# Shaping a minibinder to a STAS domain

How does a small protein hold a surface where glycines, with no side chains to grasp, lie among methionines, leucines and scattered charges? That is the problem this site poses. The target is a STAS domain-containing protein from an unclassified Streptomyces, and the binder is a helical protein of 94 residues.

Target sequence: MANGWTVVEANEEVDMAFAPLVQAAVVRRLAEGQRHFVLDLCGTRFLDSMGLGMIVAITKHIKTGHGSLRIACADKWLLRVFSLGGLRHVYSFHDSVEQAIAQSPGTSTWPVRSATGHS

Starting binder: NKEVRRDFIQEISEFFLKQLRKAKSAEELIKMFNLTEEERKEKVKKLRKEFKKEREEEEEIEISEEEADRIFTEYVSEHLEKHPGFAEDWFELQ

Computed backbone of the complex, before any changes:
Amino acid sequence: MANGWTVVEANEEVDMAFAPLVQAAVVRRLAEGQRHFVLDLCGTRFLDSMGLGMIVAITKHIKTGHGSLRIACADKWLLRVFSLGGLRHVYSFHDSVEQAIAQSPGTSTWPVRSATGHS
Amino acid sequence: NKEVRRDFIQEISEFFLKQLRKAKSAEELIKMFNLTEEERKEKVKKLRKEFKKEREEEEEIEISEEEADRIFTEYVSEHLEKHPGFAEDWFELQ
């Protein structure tokens, strides 16, 4: 753990072969009491809709556990995949793991992205 | 070639995400991909044509009709048959 965050490093390619392993790791960490995750995509060069499916599944598990998820990713090609999938606004994106963990999670939960989030 | 295969998978992925954005429910998305053999081959033919068009600078990049069809079939199977919860979870996040 780093500054209260559990950092999960993704593979170079995030596709159907990788998804079950990462999902199992997150579920295991949730069972151990961890709640605040950073998905590290900084070394990732390929992301497809199956990889997005894994991220959505992880999101559901973390939300059910009342945790939070941040994504470390600065690659505009990968961010485009999130945009195409309609997920660019669902997560807090950070240029690096260092930036993602800079502030401890405290009691943080899921980020709010709507206009009503002003209140 | 692995790079060509990966690039074509990326085309299929974009096509899938566009359909996901168009669908009004997980059931509708699944129905969009419940294709007869003839319908599937026609969609694959279109994707293969678009793939070649986008790579006109690299005329040596080719994927056969048979390989494109196999990749598409495997991709749809993995996405909608083996991991059917994705669409439902995605719609819940919206």

Every structure and binding effect here is computed, and none is measured. Each trial mutates the parent sequence, the best binder so far, and is judged against it.

## Helices 4 and 5, with helix 1

Problem 1. Before we accept phenylalanine 16 to tyrosine, tyrosine 75 to tryptophan and tryptophan 90 to arginine, tell me: do they hurt binding?

Solution. Yes, predicted binding suffers badly, and the binder cannot be placed with confidence. In the parent, Phe16 grazes target Ser49, Tyr75 hydrogen-bonds to that serine and lies against Met50, and Trp90 covers target Gly85 and Leu87, bonding to the glycine's backbone. Arginine seems ill suited to that nonpolar spot, but the three mutations cannot be separated.

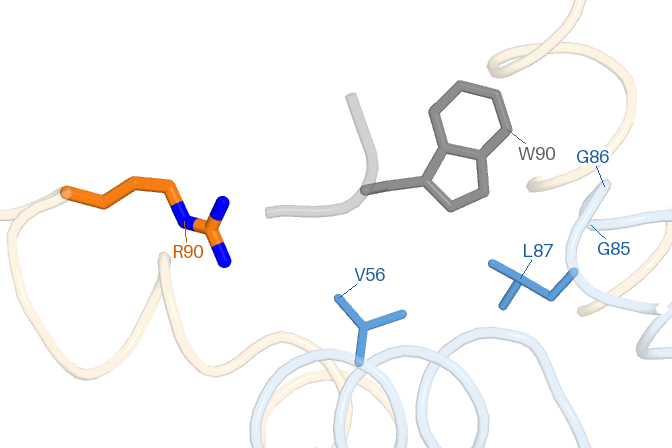
Tryptophan 90 to arginine, overlaid on the parent pose near target Val56, Gly85, Gly86 and Leu87, with the old side chain gray, the new orange and the target blue. Here and below, any dashes link polar atoms that lie close in one sampled model; the description keeps to bonds found in a majority of the models.

Problem 2. With phenylalanine 16 to tyrosine, glutamate 78 to valine and leucine 93 to glutamate, would the binder lose grip?

Solution. Yes, its modelled grip loosens drastically, leaving no reliable pose. The parent's Glu78 rests on target Met16 and Met50, and Leu93 on target Val56 and Thr59. Burying a charge at 93 could be costly, though Tyr16, shared with the previous trial, is also a suspect.

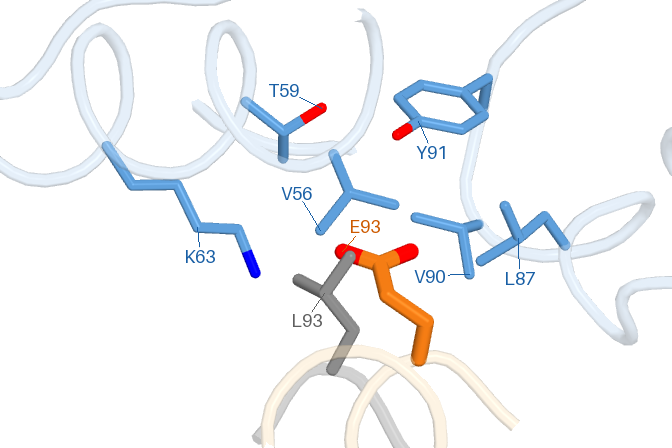
Leucine 93 to glutamate, overlaid on the parent pose near target Val56, Thr59 and Leu87.

## Helix 1 and the loop after helix 4

Problem 3. Does the lysine 18 to glutamate variant bind more tightly than the parent?

Solution. No, predicted binding is essentially unchanged. Neither side chain keeps a contact with the target, which probably explains why reversing the charge matters so little. The parent stays.

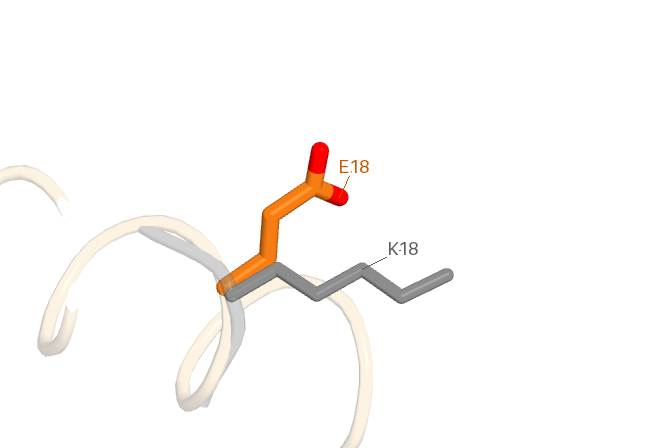
Lysine 18 to glutamate, with no target residue close enough to draw.

Problem 4. So if I introduce lysine 18 to glutamate, leucine 20 to isoleucine and histidine 83 to phenylalanine, does binding go down?

Solution. No, it is predicted to go up, and this becomes the parent sequence. His83 touched only target Met50, whereas Phe83 spreads over Gln23, Met50, Gly53 and Met54. Ile20 gains a contact with target Gly85, and Glu18 brushes Leu84. Elsewhere, binder Lys82 reaches target Pro20, while binder Glu14 loses its salt bridge to Arg80. Since Glu18 alone was neutral, the added nonpolar packing at 20 and 83 is the likelier cause.

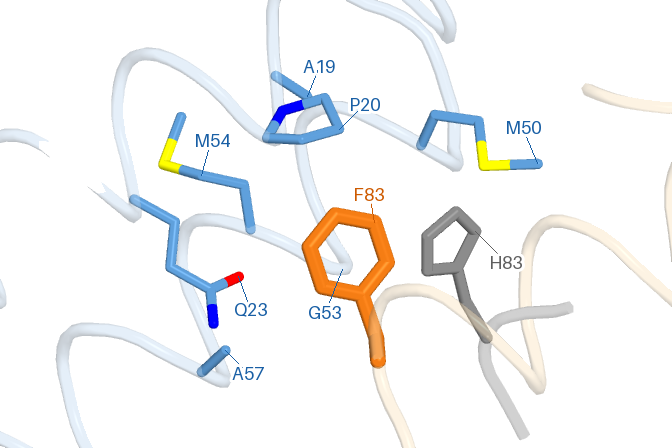
Histidine 83 to phenylalanine among target Gln23, Met50, Gly53, Met54 and Ala57.

Problem 5. Does arginine 21 to glycine hurt binding?

Solution. No, it is computed to be essentially neutral, and is not kept. Arg21 leans on target Leu84, while Gly21 makes a backbone-to-backbone hydrogen bond with it. The long side chain appears dispensable.

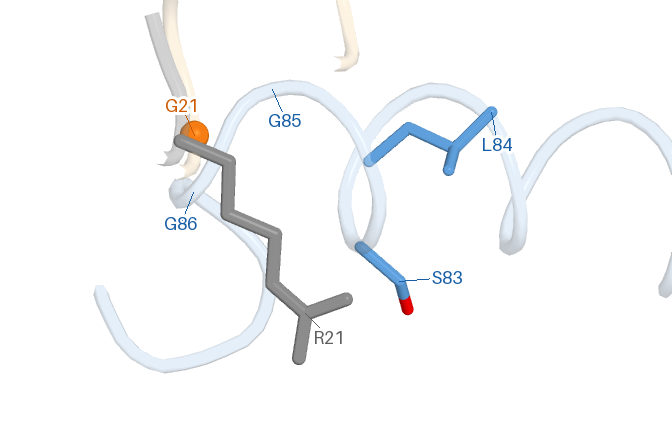
Arginine 21 to glycine beside target Ser83, Leu84, Gly85 and Gly86.

Problem 6. Would glutamate 18 to aspartate loosen the grip?

Solution. Yes, the predicted grip loosens, so Glu18 stays. Both acids only skim target Leu84, and the contacts give no clear explanation. Aspartate's poorer fit in helices may contribute.

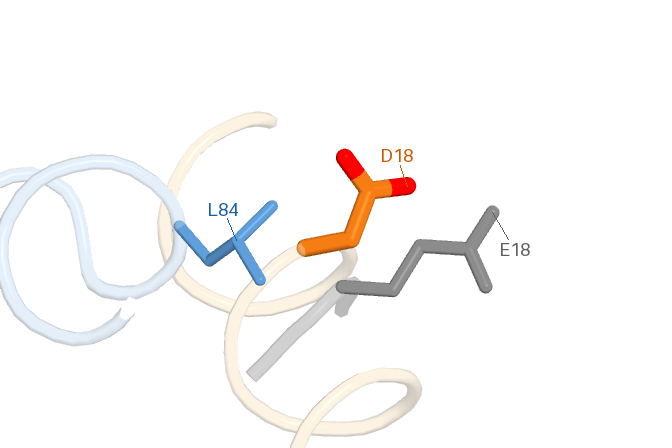
Glutamate 18 to aspartate next to target Leu84.

## Helices 5 and 1 around the target's Gly85

Problem 7. Does the tryptophan 90 to glutamine variant bind more tightly?

Solution. No, predicted binding is far weaker, with no trustworthy pose. Trp90 hydrogen-bonds to the backbone of target Gly85 and lies against Gly86 and Leu87. Glutamine can also donate a hydrogen bond, so the broad ring is probably what is missed, a reading that fits the earlier arginine variant too.

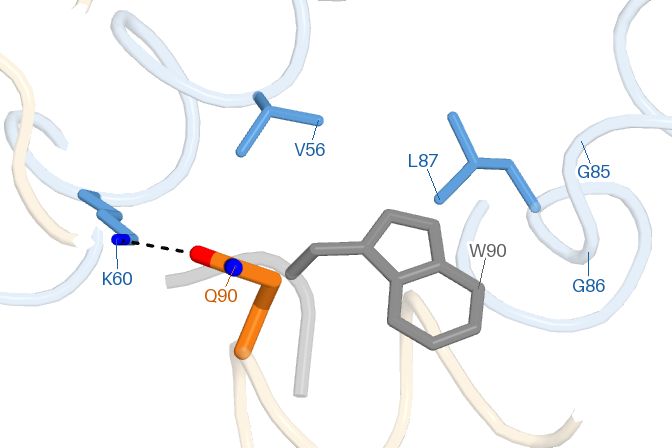
Tryptophan 90 to glutamine near target Val56, Gly85, Gly86 and Leu87.

Problem 8. If I introduce glutamate 14 to isoleucine, does binding go down?

Solution. Yes, it drops in the prediction. Neither Glu14 in this parent nor Ile14 holds a steady target contact, so the contacts leave the drop unexplained.

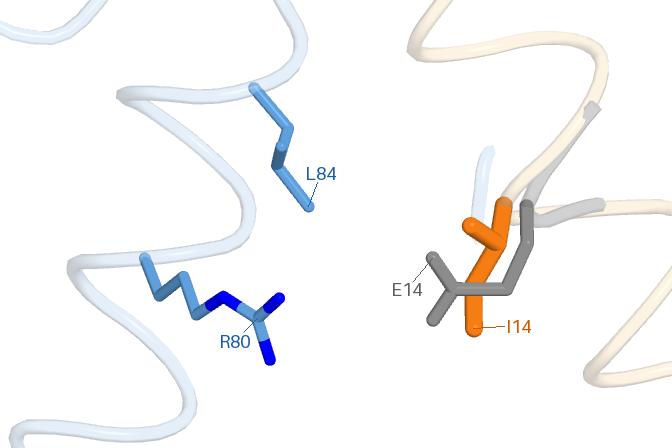
Glutamate 14 to isoleucine near target Arg80 and Leu84.

## The face over the target's Ser49 and Met50

Problem 9. Take arginine 21 to phenylalanine, histidine 79 to glycine and phenylalanine 86 to tyrosine: does binding suffer?

Solution. Yes, it is expected to suffer. Position 21 trades target Leu84 for Gly86, Gly79 scarcely reaches the Met50 that histidine packed against, and Tyr86 keeps target Gly53 but loses Val56. Thinner packing is a plausible cause, though no mutation is isolated.

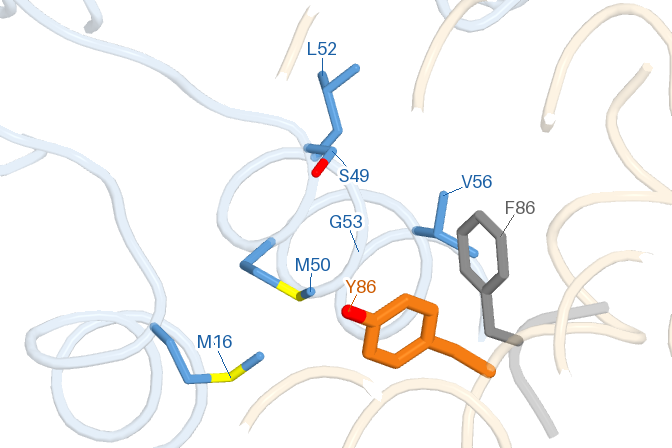
Phenylalanine 86 to tyrosine near target Met50, Leu52, Gly53 and Val56.

Problem 10. With arginine 21 to threonine, tyrosine 75 to valine and glutamate 78 to leucine, would the binder lose grip?

Solution. Yes, the computed grip loosens sharply. Thr21 only brushes target Leu84 and Gly85, while Leu78 preserves glutamate's contacts with target Met16 and Met50. Val75 loses both tyrosine's packing on those methionines and its hydrogen bond to Ser49. That makes it the leading suspect, although the others may contribute.

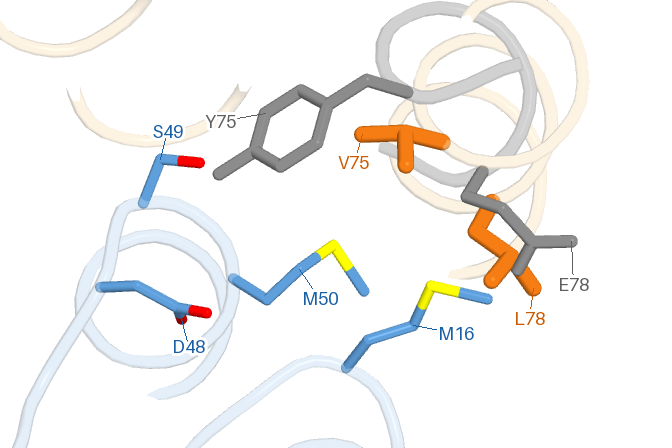
Tyrosine 75 to valine and glutamate 78 to leucine beside target Met16, Asp48, Ser49 and Met50.

Problem 11. Do leucine 17 to valine, histidine 79 to tyrosine and leucine 93 to isoleucine give tighter binding?

Solution. Yes, the variant is predicted to bind more tightly, and becomes the parent. Val17 keeps target Ser49 and Leu84 but gives up Leu52. Ile93, like leucine, meets target Val56, Thr59 and Val90. His79 touched only target Met50, whereas Tyr79 covers Ser49, Met50 and Gly53 and hydrogen-bonds to the backbones of Ser49 and Gly53. Tyr79 plausibly drives the gain, but it is not tested alone.

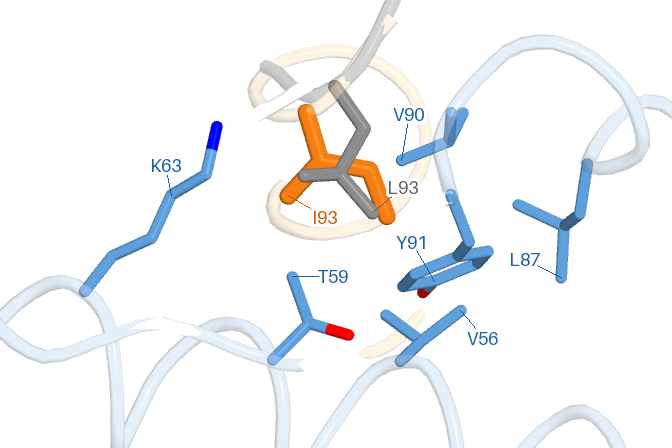
Leucine 93 to isoleucine among target Val56, Thr59, Leu87 and Val90.

Problem 12. So if I introduce tyrosine 79 to phenylalanine, does binding go down?

Solution. No, predicted binding holds steady. Phe79 lacks the hydrogen bonds but covers the same target Ser49, Met50 and Gly53, suggesting that the ring matters more than the hydroxyl. Tyr79 stays.

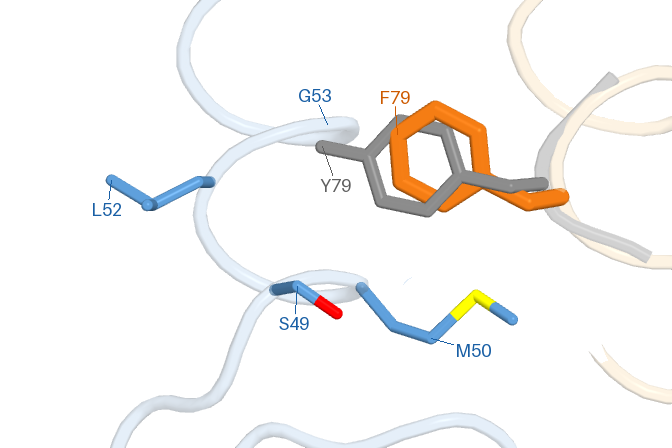
Tyrosine 79 to phenylalanine against target Ser49, Met50, Leu52 and Gly53.

## Helices 2 and 1

Problem 13. Tell me, does alanine 26 to lysine hurt binding?

Solution. No, it is essentially neutral in the model. Neither residue at this helix 2 position engages the target, and the parent stays.

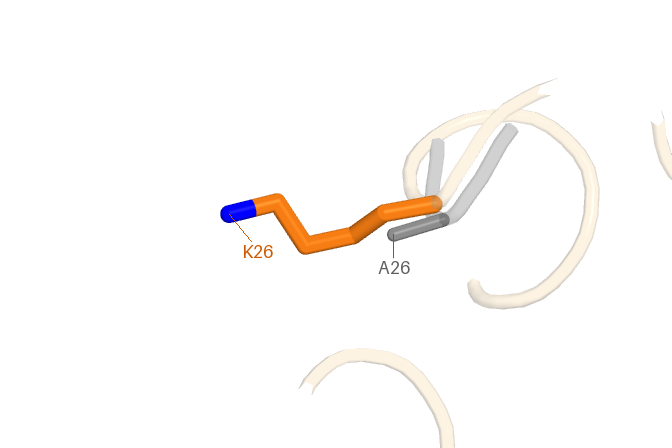
Alanine 26 to lysine, with no target residue within drawing range.

Problem 14. Would the valine 17 to phenylalanine variant lose grip?

Solution. No, its predicted grip tightens, making it the new parent. Valine reaches only target Ser49 and Leu84, and phenylalanine adds Asp48, Leu52, Val81 and Gly85. The larger ring apparently fills a mostly nonpolar hollow that valine leaves partly empty. Here a single mutation earns the credit.

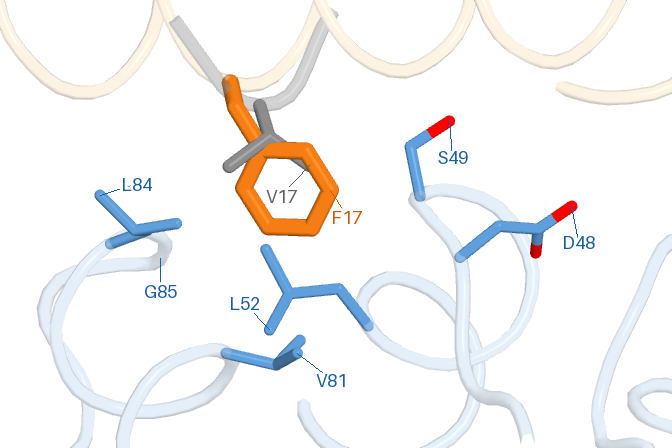
Valine 17 to phenylalanine among target Asp48, Ser49, Leu52, Val81, Leu84 and Gly85.

## Helix 4 and its neighbours

Problem 15. Do arginine 21 to methionine, tyrosine 79 to glutamate and lysine 82 to leucine give tighter binding?

Solution. No, computed binding is much weaker. Met21 grazes target Leu84 and Gly85, where arginine now had no steady contact, and position 82 shifts from target Pro20 to Met50. Glu79 hydrogen-bonds to target Ser49, but gives up the ring's packing and brings a negative charge close to target Asp48. Repulsion and lost packing are likely culprits, though the mutations come together.

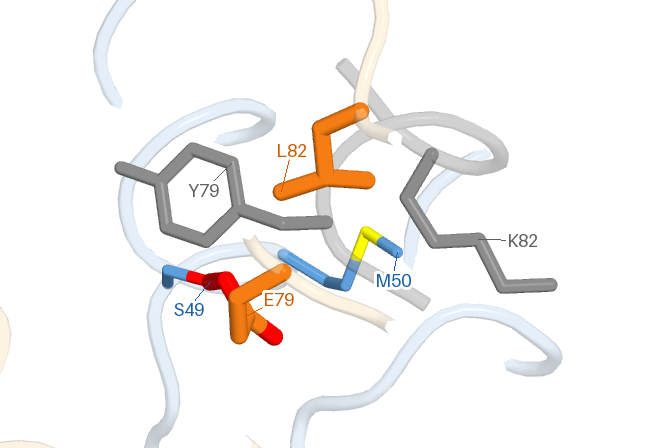
Tyrosine 79 to glutamate and lysine 82 to leucine near target Ser49 and Met50, with the old binder overlaid on the new pose.

Problem 16. If I introduce tyrosine 75 to phenylalanine, lysine 82 to serine and isoleucine 93 to lysine, does binding go down?

Solution. Yes, predicted binding drops steeply, and no dependable pose emerges. Phe75 lacks the hydroxyl of a tyrosine that hydrogen-bonds to target Ser49 and the Met50 backbone. Ser82 shortens a side chain that rested on target Pro20. Lys93 puts a charge where isoleucine met target Val56, Thr59 and Leu87. Any of these could be responsible.

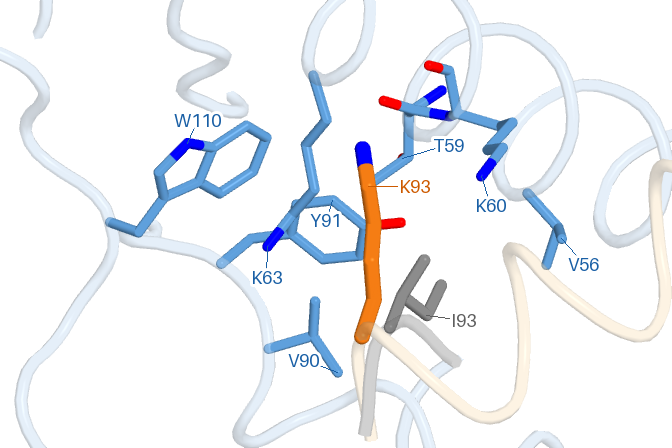
Isoleucine 93 to lysine, overlaid on the parent pose near target Val56, Thr59, Lys60 and Lys63.

## What the target asks of a binder

The best design comes from trial 14 and carries Phe17, Glu18, Ile20, Tyr79, Phe83 and Ile93. It is predicted to bind far better than the starting binder, with a confidently modelled interface.

Final binder: NKEVRRDFIQEISEFFFEQIRKAKSAEELIKMFNLTEEERKEKVKKLRKEFKKEREEEEEIEISEEEADRIFTEYVSEYLEKFPGFAEDWFEIQ

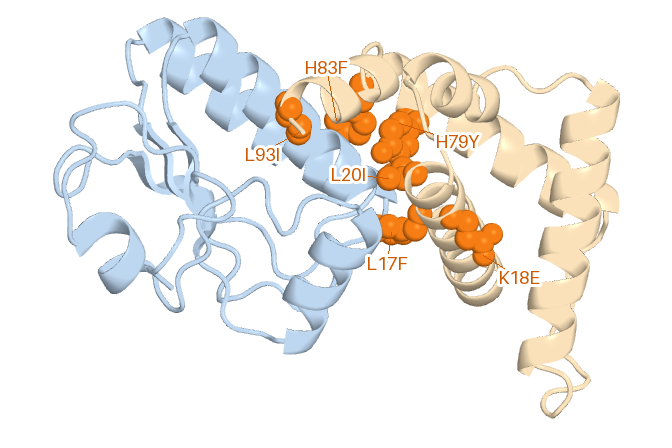
The final complex, with the target pale blue, the binder pale orange and side chains that differ from the start as orange spheres.

The predictions favor broad rings laid against this glycine-rich surface. Single mutations support binder Phe17 between target Leu52, Val81 and Leu84, and Trp90 over the target's Gly85 and Gly86. At 79, either tyrosine or phenylalanine serves to cover target Ser49, Met50 and Gly53.

Grouped mutations suggest, less firmly, Phe83 over target Met50 and Met54, Tyr75 bonded to target Ser49, Ile20 against target Gly85, and leucine or isoleucine at 93 against target Val56 and Thr59. Binder positions 21 and 26 tolerate glycine and lysine respectively.

The predictions argue against glutamine at 90, isoleucine at 14 and aspartate at 18. With the caution due to grouped mutations, they also discourage a charge at 90 or 93, an acid at 79 beside target Asp48, and small side chains in place of the rings at 75 and 79.